# Designing a minibinder against a protein tyrosine phosphatase

How does a small helical protein grip a surface where greasy side chains, charges and bare loop backbone lie side by side? Nonpolar groups favor burial, while polar groups give up their water reluctantly unless offered a partner. That is the problem posed by our target, a protein tyrosine phosphatase from Saprolegniaceae.

The target sequence: MLAELEQRAQTWKVQWASEILPGLWLGSGNAASKLETLQRHRITHILNVADDVPNFHPSAFTYGNLGVTDFGQDVGIRRVFPTAFAFLDDALARDDGRVLVHCAAGANRSATVVLAYLMHAKKMALADAWAHVRSRRRGICPLRDNRKELMAFELELFGCYSFQSLDAFLELR

The starting binder, with 67 residues and three helices: MPTPEEREEVRKILERTLKKFKKALEKGDDEDYMAYLMMLAGDFWEMLTDDDNFSDFMEYLKAFLKQ

Here is the predicted structure of the unmutated complex.
Amino acid sequence: MLAELEQRAQTWKVQWASEILPGLWLGSGNAASKLETLQRHRITHILNVADDVPNFHPSAFTYGNLGVTDFGQDVGIRRVFPTAFAFLDDALARDDGRVLVHCAAGANRSATVVLAYLMHAKKMALADAWAHVRSRRRGICPLRDNRKELMAFELELFGCYSFQSLDAFLELR
Amino acid sequence: MPTPEEREEVRKILERTLKKFKKALEKGDDEDYMAYLMMLAGDFWEMLTDDDNFSDFMEYLKAFLKQ
Repeated sequence: MLAELEQRAQTWKVQWASEILPGLWLGSGNAASKLETLQRHRITHILNVADDVPNFHPSAFTYGNLGVTDFGQDVGIRRVFPTAFAFLDDALARDDGRVLVHCAAGANRSATVVLAYLMHAKKMALADAWAHVRSRRRGICPLRDNRKELMAFELELFGCYSFQSLDAFLELR
Repeated sequence: MPTPEEREEVRKILERTLKKFKKALEKGDDEDYMAYLMMLAGDFWEMLTDDDNFSDFMEYLKAFLKQ
């Protein structure tokens, strides 16, 4: 059991930040803590999705905070999508705007927000958004409740699902 | 580098995450959830220790579970 969990956890633990679109980065709280690395990537904005990771550099970057509770204790992550999208749209509209979207691990909450943003901003079906984000950051694994929220958002946006079922989506690890 | 105050916040989060993992393991919870908690605890532990060797974290985790 523990050895099997270790192998699975290491599959998701890759790099701390990954560029998903030009100027849009997805990463961990560890990435958000590393000032020198953030400056090397010319980050200007940080969208902290988590309620359990501090803003490490509040005087150096423009912060947004979504306050999403992990582990199914949130009322539903879709609640933050309008705020997240406005922040990302504003940041990415700047010529020099480069945004890090992060939570603790960069695998669940922040990955969910980035997937939703691709569906919203790029009109991508969820399956296509998934494939795109996975090609840039292997270590994403939204948990069951967040995958349900993504499928519900896809139905809201497009009137259909790109995965056959939640179980089919959950098989993608 | 995180400040001492930020390190203390991360330490508290690590402890809560480890307790959640131990509880989930004891009740045989969803394996993706348990693996996610393990990965998350490893990331917080890495922030505190500056040690990115996951095997070192696993030794720490195994000791925590025996308490």

Every structure and binding effect here is computed, not measured. Each mutant is compared with the parent, our best design so far, which stays in place until something beats it.

1. We begin with Lys20Glu, Phe21Tyr and Leu37Pro. Binder Lys20 and Leu37 rest on target Phe71, and binder Phe21 on target Leu2 and Leu5. These edits leave a much weaker predicted binder. No reliable pose emerges; proline may disrupt the second helix, though we cannot single it out.

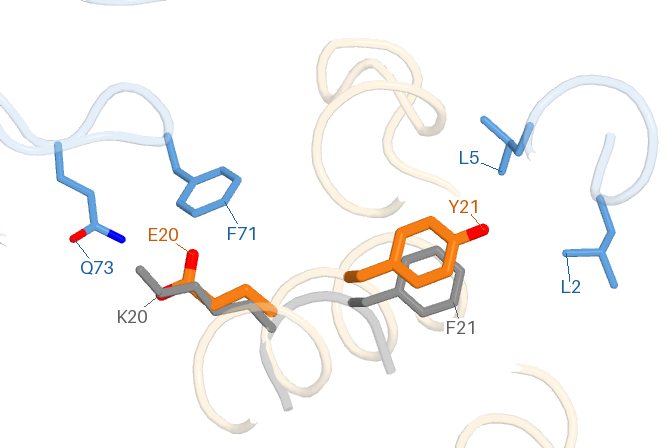
Phe21Tyr and Lys20Glu near target Leu2, Leu5 and Phe71, with old side chains gray, new ones orange and target residues blue. Here and below, any dashes link polar atoms that lie close in one sampled model; the text goes by what most predictions agree on, which may be fewer bonds.

2. Met39Phe replaces a side chain lying against target Ala9, Trp12 and Ala105. It has a neutral influence on predicted binding. The ring keeps those partners and reaches target Lys13, but binder Asp43 loses its salt bridge to that lysine, so gains and losses may cancel.

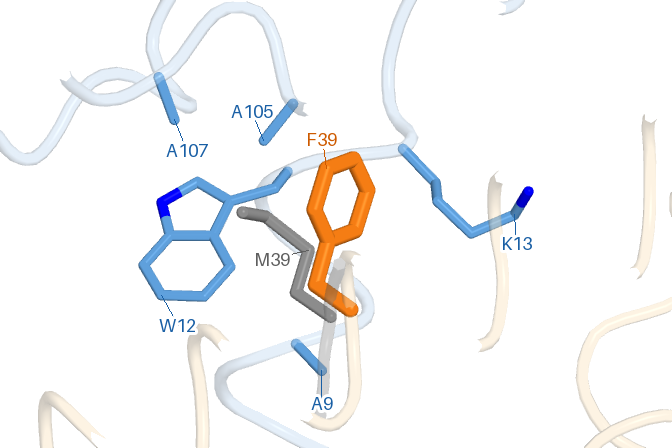
Met39Phe with target Ala9, Trp12, Lys13 and Ala105.

3. Next come Met34Trp, Leu40Phe and Asp43Trp. The old residues meet, respectively, target Leu5; Phe71, Ala104 and Ala105; and Lys13. The model says these edits greatly weaken the interface. It finds no convincing pose, perhaps because so much added bulk cannot fit.

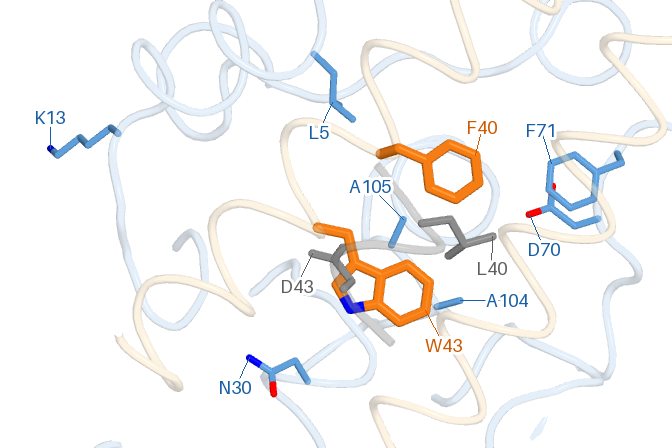
Asp43Trp and Leu40Phe near target Lys13, Phe71, Ala104 and Ala105.

4. Glu6Arg reverses a charge beside target Phe56. When it is modeled, the complex is about as stable as before. Arginine retains Phe56, touches target Pro54 and hydrogen-bonds to the backbone of target Asn55. These contacts may be too exposed to be worth much.

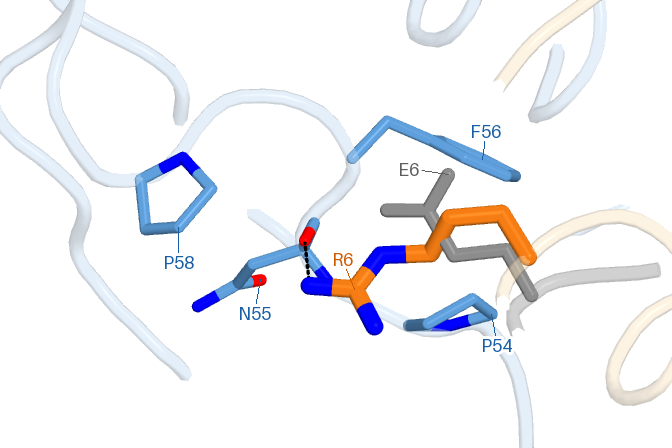
Glu6Arg with target Pro54, Asn55 and Phe56.

5. Now take Pro2Glu, Met38Gln and Asp43Tyr. Binder Pro2 grazes target Phe56, Met38 covers target Leu2, Leu5, Glu6 and Ala9, and Asp43 pairs with target Lys13. The edits leave a weaker predicted binder. The pose changes, with the glutamate at target Lys34, the glutamine at Cys141 and the tyrosine at Ala104 and Ala105. Losing methionine's nonpolar contact may contribute.

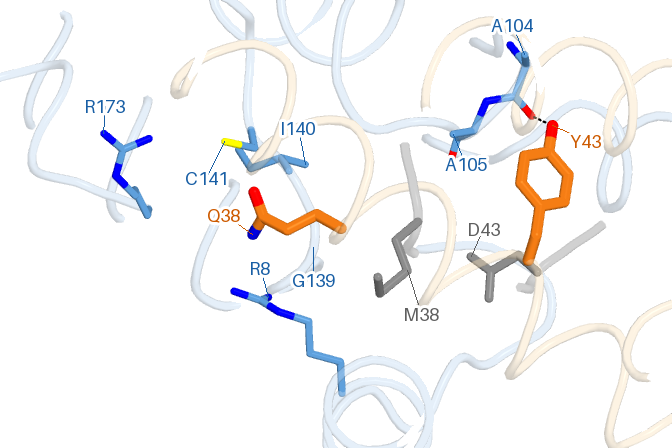
Met38Gln and Asp43Tyr near target Ala104, Ala105 and Cys141, with the old binder laid onto the new pose.

6. Leu37Trp, Asp43Phe and Phe44Tyr alter residues touching target Phe71, Lys13 and Ala104, respectively. Together they disfavor binding in the model. Tryptophan adds target Leu143, phenylalanine settles by target Gly29 and Asn30, and tyrosine hydrogen-bonds to target Asp52. Contacts with target Phe56 and Phe71 slip elsewhere, suggesting that the rings disturb the fit.

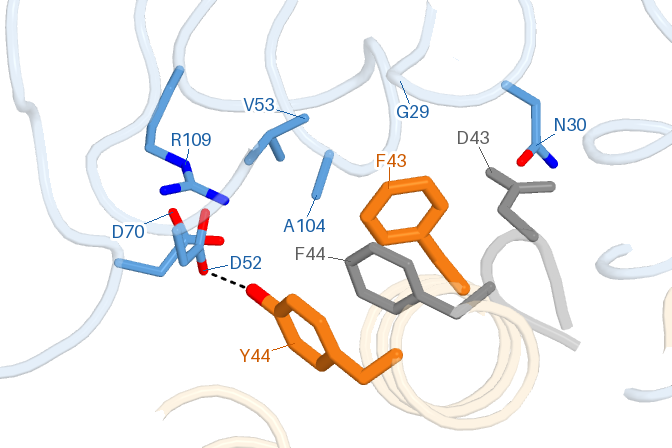
Asp43Phe and Phe44Tyr with target Gly29, Asn30, Asp52 and Ala104.

7. Consider Ala35Ser, Leu37His and Asp43Asn. Binder Ala35 lies against target Arg8 and Trp12, Leu37 against Phe71, and Asp43 against Lys13. The model says the edits weaken the interface. Serine loses Trp12, histidine keeps Phe71, and asparagine bonds to the backbone of target Ala104. Polar groups may suit the aromatic neighbors poorly.

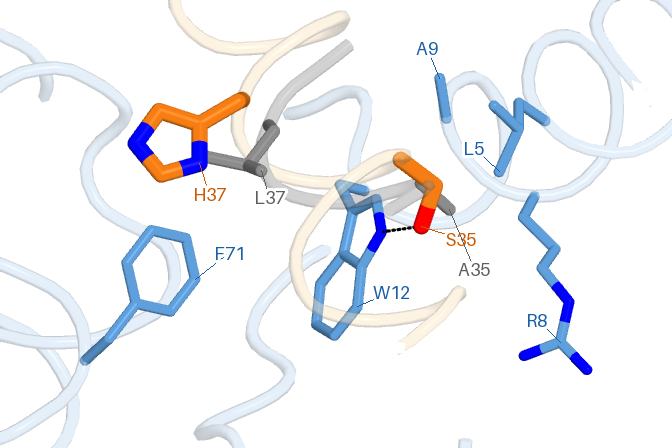
Ala35Ser and Leu37His with target Arg8, Trp12 and Phe71.

8. Pro2Phe and Met38Ala change the light touch on target Phe56 and the broad contact around target Leu2 and Leu5. When they are modeled, the complex is destabilized. The pose is uncertain, but alanine plausibly leaves a gap where methionine sat.

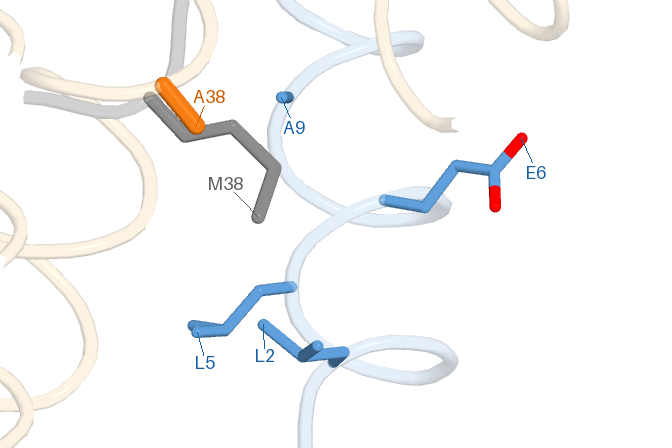
Met38Ala near target Leu2, Leu5, Glu6 and Ala9.

9. Here we have Glu46Gln and Met58Arg. Binder Glu46 pairs with target Lys13 and hydrogen-bonds to Asn30, while Met58 lies on target Leu2 and Glu6. The edits leave a weaker predicted binder. Glutamine keeps only Asn30, and arginine forms a salt bridge with Glu6 but abandons Leu2. The new ion pair apparently cannot repay those losses.

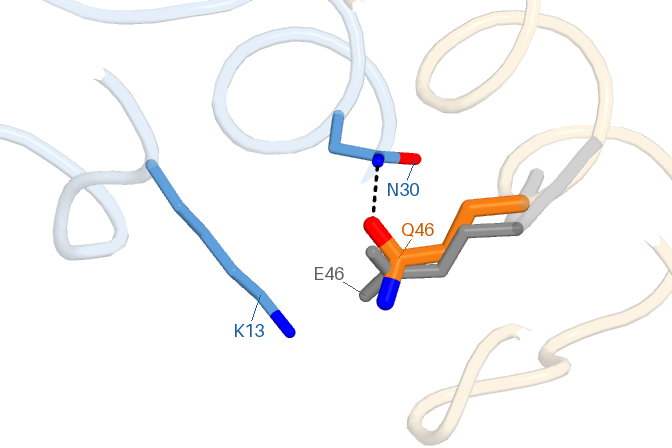
Glu46Gln with target Lys13 and Asn30.

10. Asp32Ser and Leu40Ile replace an aspartate paired with target Arg8 and Arg173 and a leucine touching target Phe71, Ala104 and Ala105. They disfavor predicted binding. Serine offers the arginines only hydrogen bonds, and isoleucine retains only Ala105. Either lost charge or shorter reach could be responsible.

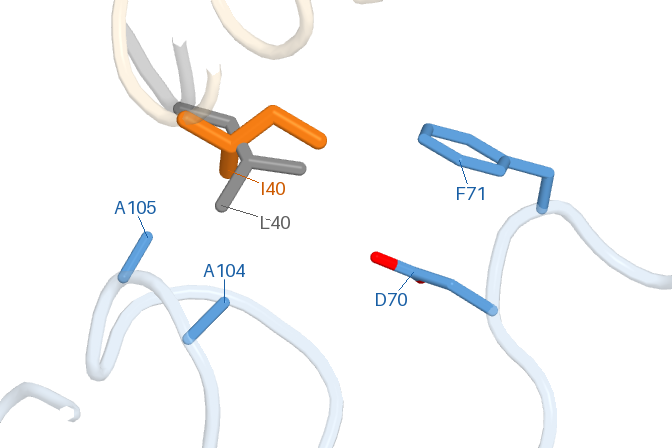
Leu40Ile near target Phe71, Ala104 and Ala105.

11. Tyr36Met removes a ring that hydrogen-bonds to target Asp70 and lies against Phe71, Asn108 and Leu143. The model says the interface holds about as well. Methionine touches target Trp12 and Phe71, so tyrosine's hydrogen bond appears dispensable.

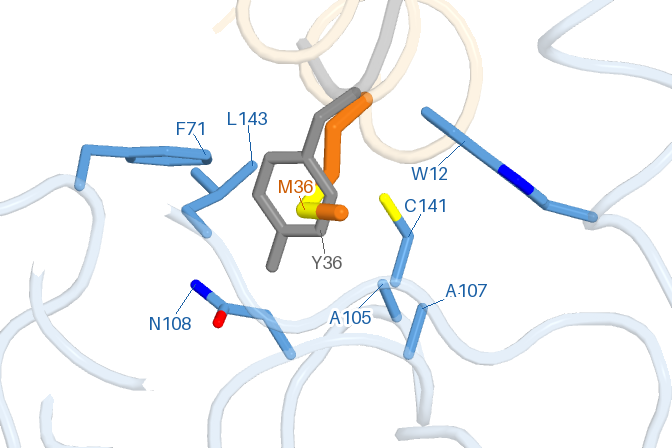
Tyr36Met with target Trp12, Phe71, Asn108 and Leu143.

12. Glu6Phe and Asp43Tyr put rings in place of acids that meet target Phe56 and Lys13. When they are modeled, the complex is severely destabilized. There is no trustworthy pose. Every mutant with an aromatic at binder position 43 has lost ground, hinting at limited room, though each carries other edits.

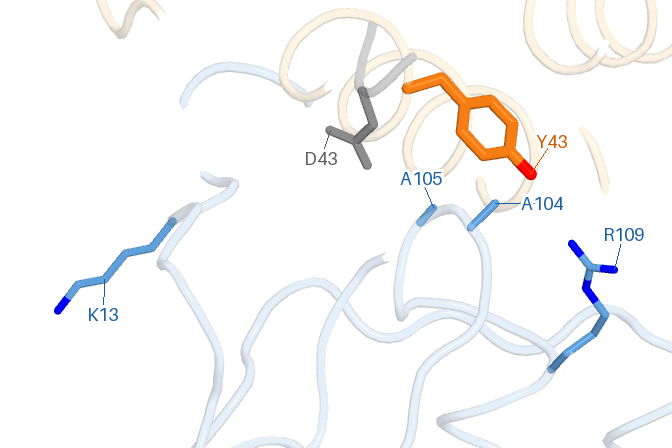
Asp43Tyr near target Lys13, Ala104, Ala105 and Arg109.

13. Now for Ala35Tyr and Leu40Lys. The alanine touches target Arg8 and Trp12, and the leucine target Phe71, Ala104 and Ala105. The edits leave a much stronger predicted binder, which becomes the parent. Tyrosine lies against target Arg8 and Ala9, while lysine forms salt bridges with target Asp52 and Asp70. Those acids probably outweigh repulsion from nearby target Arg109, although the tyrosine may share the credit.

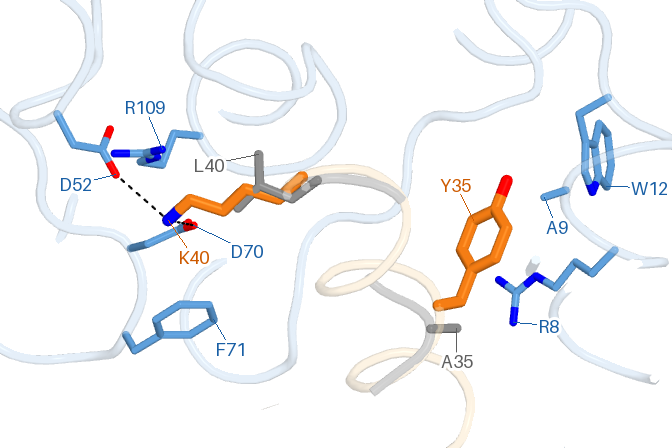
Leu40Lys and Ala35Tyr with target Arg8, Ala9, Asp52, Asp70 and Arg109.

14. Met39Leu changes a residue that now only brushes target Ala105, Ala107 and Gly139. It favors predicted binding and is carried forward. Leucine settles against target Trp12. Phenylalanine reached that ring in the earlier parent without benefit, so leucine's compact shape or its new surroundings may matter.

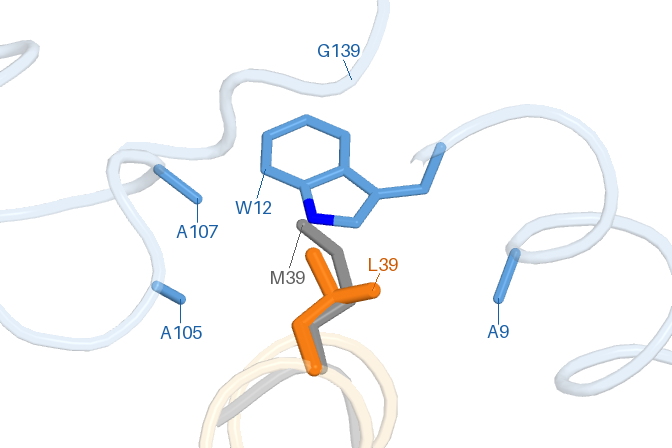
Met39Leu with target Trp12, Ala105, Ala107 and Gly139.

15. Glu9His edits a first-helix residue with no lasting target contact. The model says it strengthens the interface, so it joins the parent. Histidine rests on target Asp52 and hydrogen-bonds to its backbone. Removing a negative charge near that acid probably helps too.

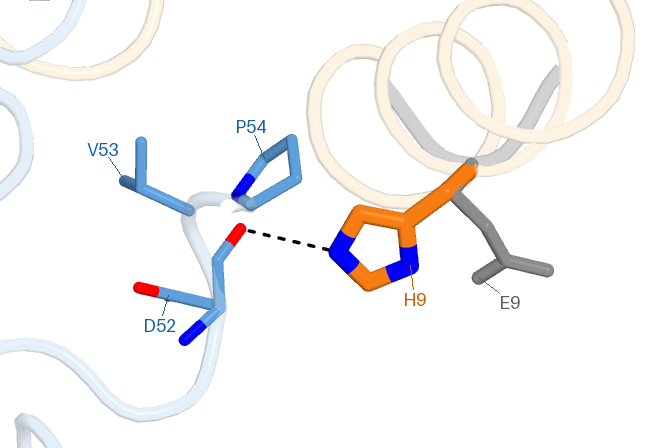
Glu9His with target Asp52, Val53 and Pro54.

16. Leu37Phe and Lys40Arg change the leucine on target Phe71 and the lysine between target Asp52 and Asp70. When they are modeled, the complex is greatly destabilized. Phenylalanine still touches Phe71 and arginine keeps the salt bridges, though it loses target Ala104, and binder His9 and Asp43 shed contacts. Crowding is possible, but the contacts hardly explain so large a drop.

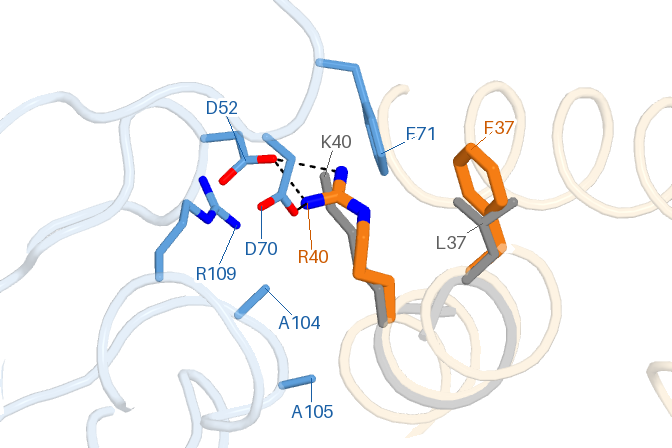
Lys40Arg and Leu37Phe with target Asp52, Asp70, Phe71 and Arg109.

17. Next are Glu31Ser, Tyr35Gln and Tyr36Gln. Binder Glu31 pairs with target Arg8, Tyr35 touches Arg8, Ala9 and Cys141, and Tyr36 meets Asp70, Phe71 and their neighbors. The edits leave a roughly equal predicted binder, so the parent stays. The salt bridge goes, but Gln35 and Gln36 bond to the backbones of target Leu5 and Cys141, respectively, perhaps compensating for the rings.

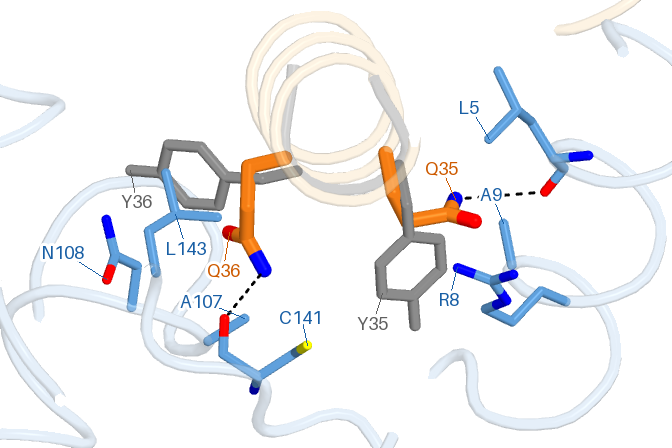
Tyr36Gln and Tyr35Gln with target Leu5, Arg8, Cys141 and Leu143.

18. Take Arg7Leu, Glu31Asp and Asp43Ser. Binder Arg7 has no stable target partner, Glu31 pairs with target Arg8, and Asp43 now hydrogen-bonds to target Ser28 and the backbone of Gly29 and Asn30. The edits favor predicted binding and are all kept. Leucine stays off the target, aspartate loses the salt bridge, and serine bonds to the backbone of target Ala104. Asparagine made that bond in a losing mutant, so serine's small size may matter, but the contacts leave the gain unexplained.

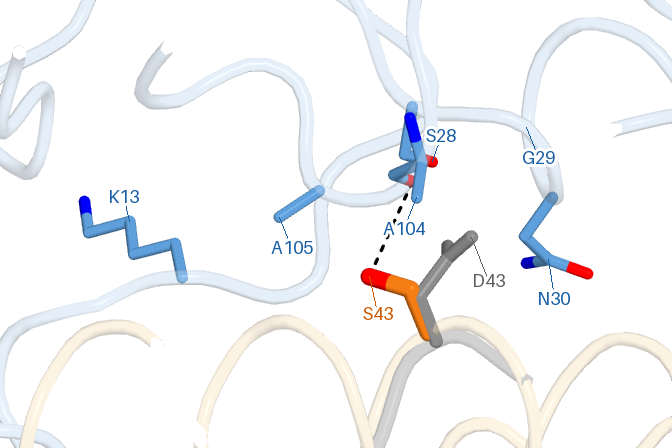
Asp43Ser with target Ser28, Gly29, Asn30 and Ala104.

19. Consider Ile13Lys, Tyr35Arg and Lys62Met. Binder Ile13 touches target Asp52, Tyr35 touches Arg8, Ala9 and Cys141, and Lys62 pairs with target Glu6. The model says the edits weaken the interface. Lysine keeps Asp52 and methionine moves to target Leu2, while arginine only grazes Cys141. Binder Asp32 also loses target Arg8, so the added positive charge may disturb this basic patch.

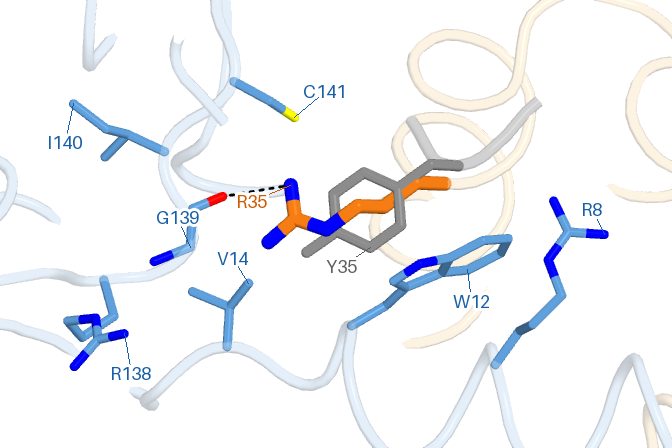
Tyr35Arg near target Arg8, Trp12 and Cys141.

Our best design is therefore mutant 18, carrying Arg7Leu, Glu9His, Glu31Asp, Ala35Tyr, Met39Leu, Leu40Lys and Asp43Ser. It is predicted to bind far better than the start, in a confidently modeled pose.

Its sequence: MPTPEELEHVRKILERTLKKFKKALEKGDDDDYMYYLMLKAGSFWEMLTDDDNFSDFMEYLKAFLKQ

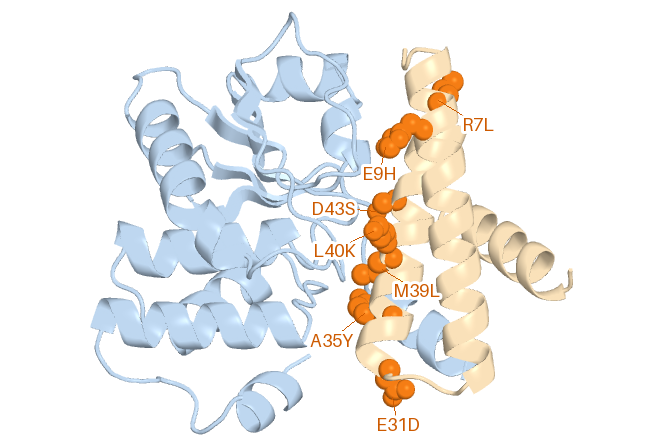
The final complex, with the target pale blue, the binder pale orange and the changed side chains as orange spheres.

So what does this target want? The predictions favor an interface centered on the binder's second helix. Lysine at position 40 meets target Asp52 and Asp70, and aspartate at 32 meets target Arg8 and Arg173. Leucines at 37 and 39 suit target Phe71 and Trp12, while Phe21, Met34 and Met38 cover target Leu5. In the first helix, histidine at 9 reaches the backbone of target Asp52. Small, polar serine appears to suit position 43, and positions 35 and 36 accept tyrosine or glutamine.

The predictions discourage aromatics at 43, replacing Leu37, making Met38 small or polar, removing the charge at 32, and arginine at 35 or 40. Those warnings all come from combined edits, so they remain inferences. Throughout, the model seems to reward matched charge and a comfortable fit more than added contacts.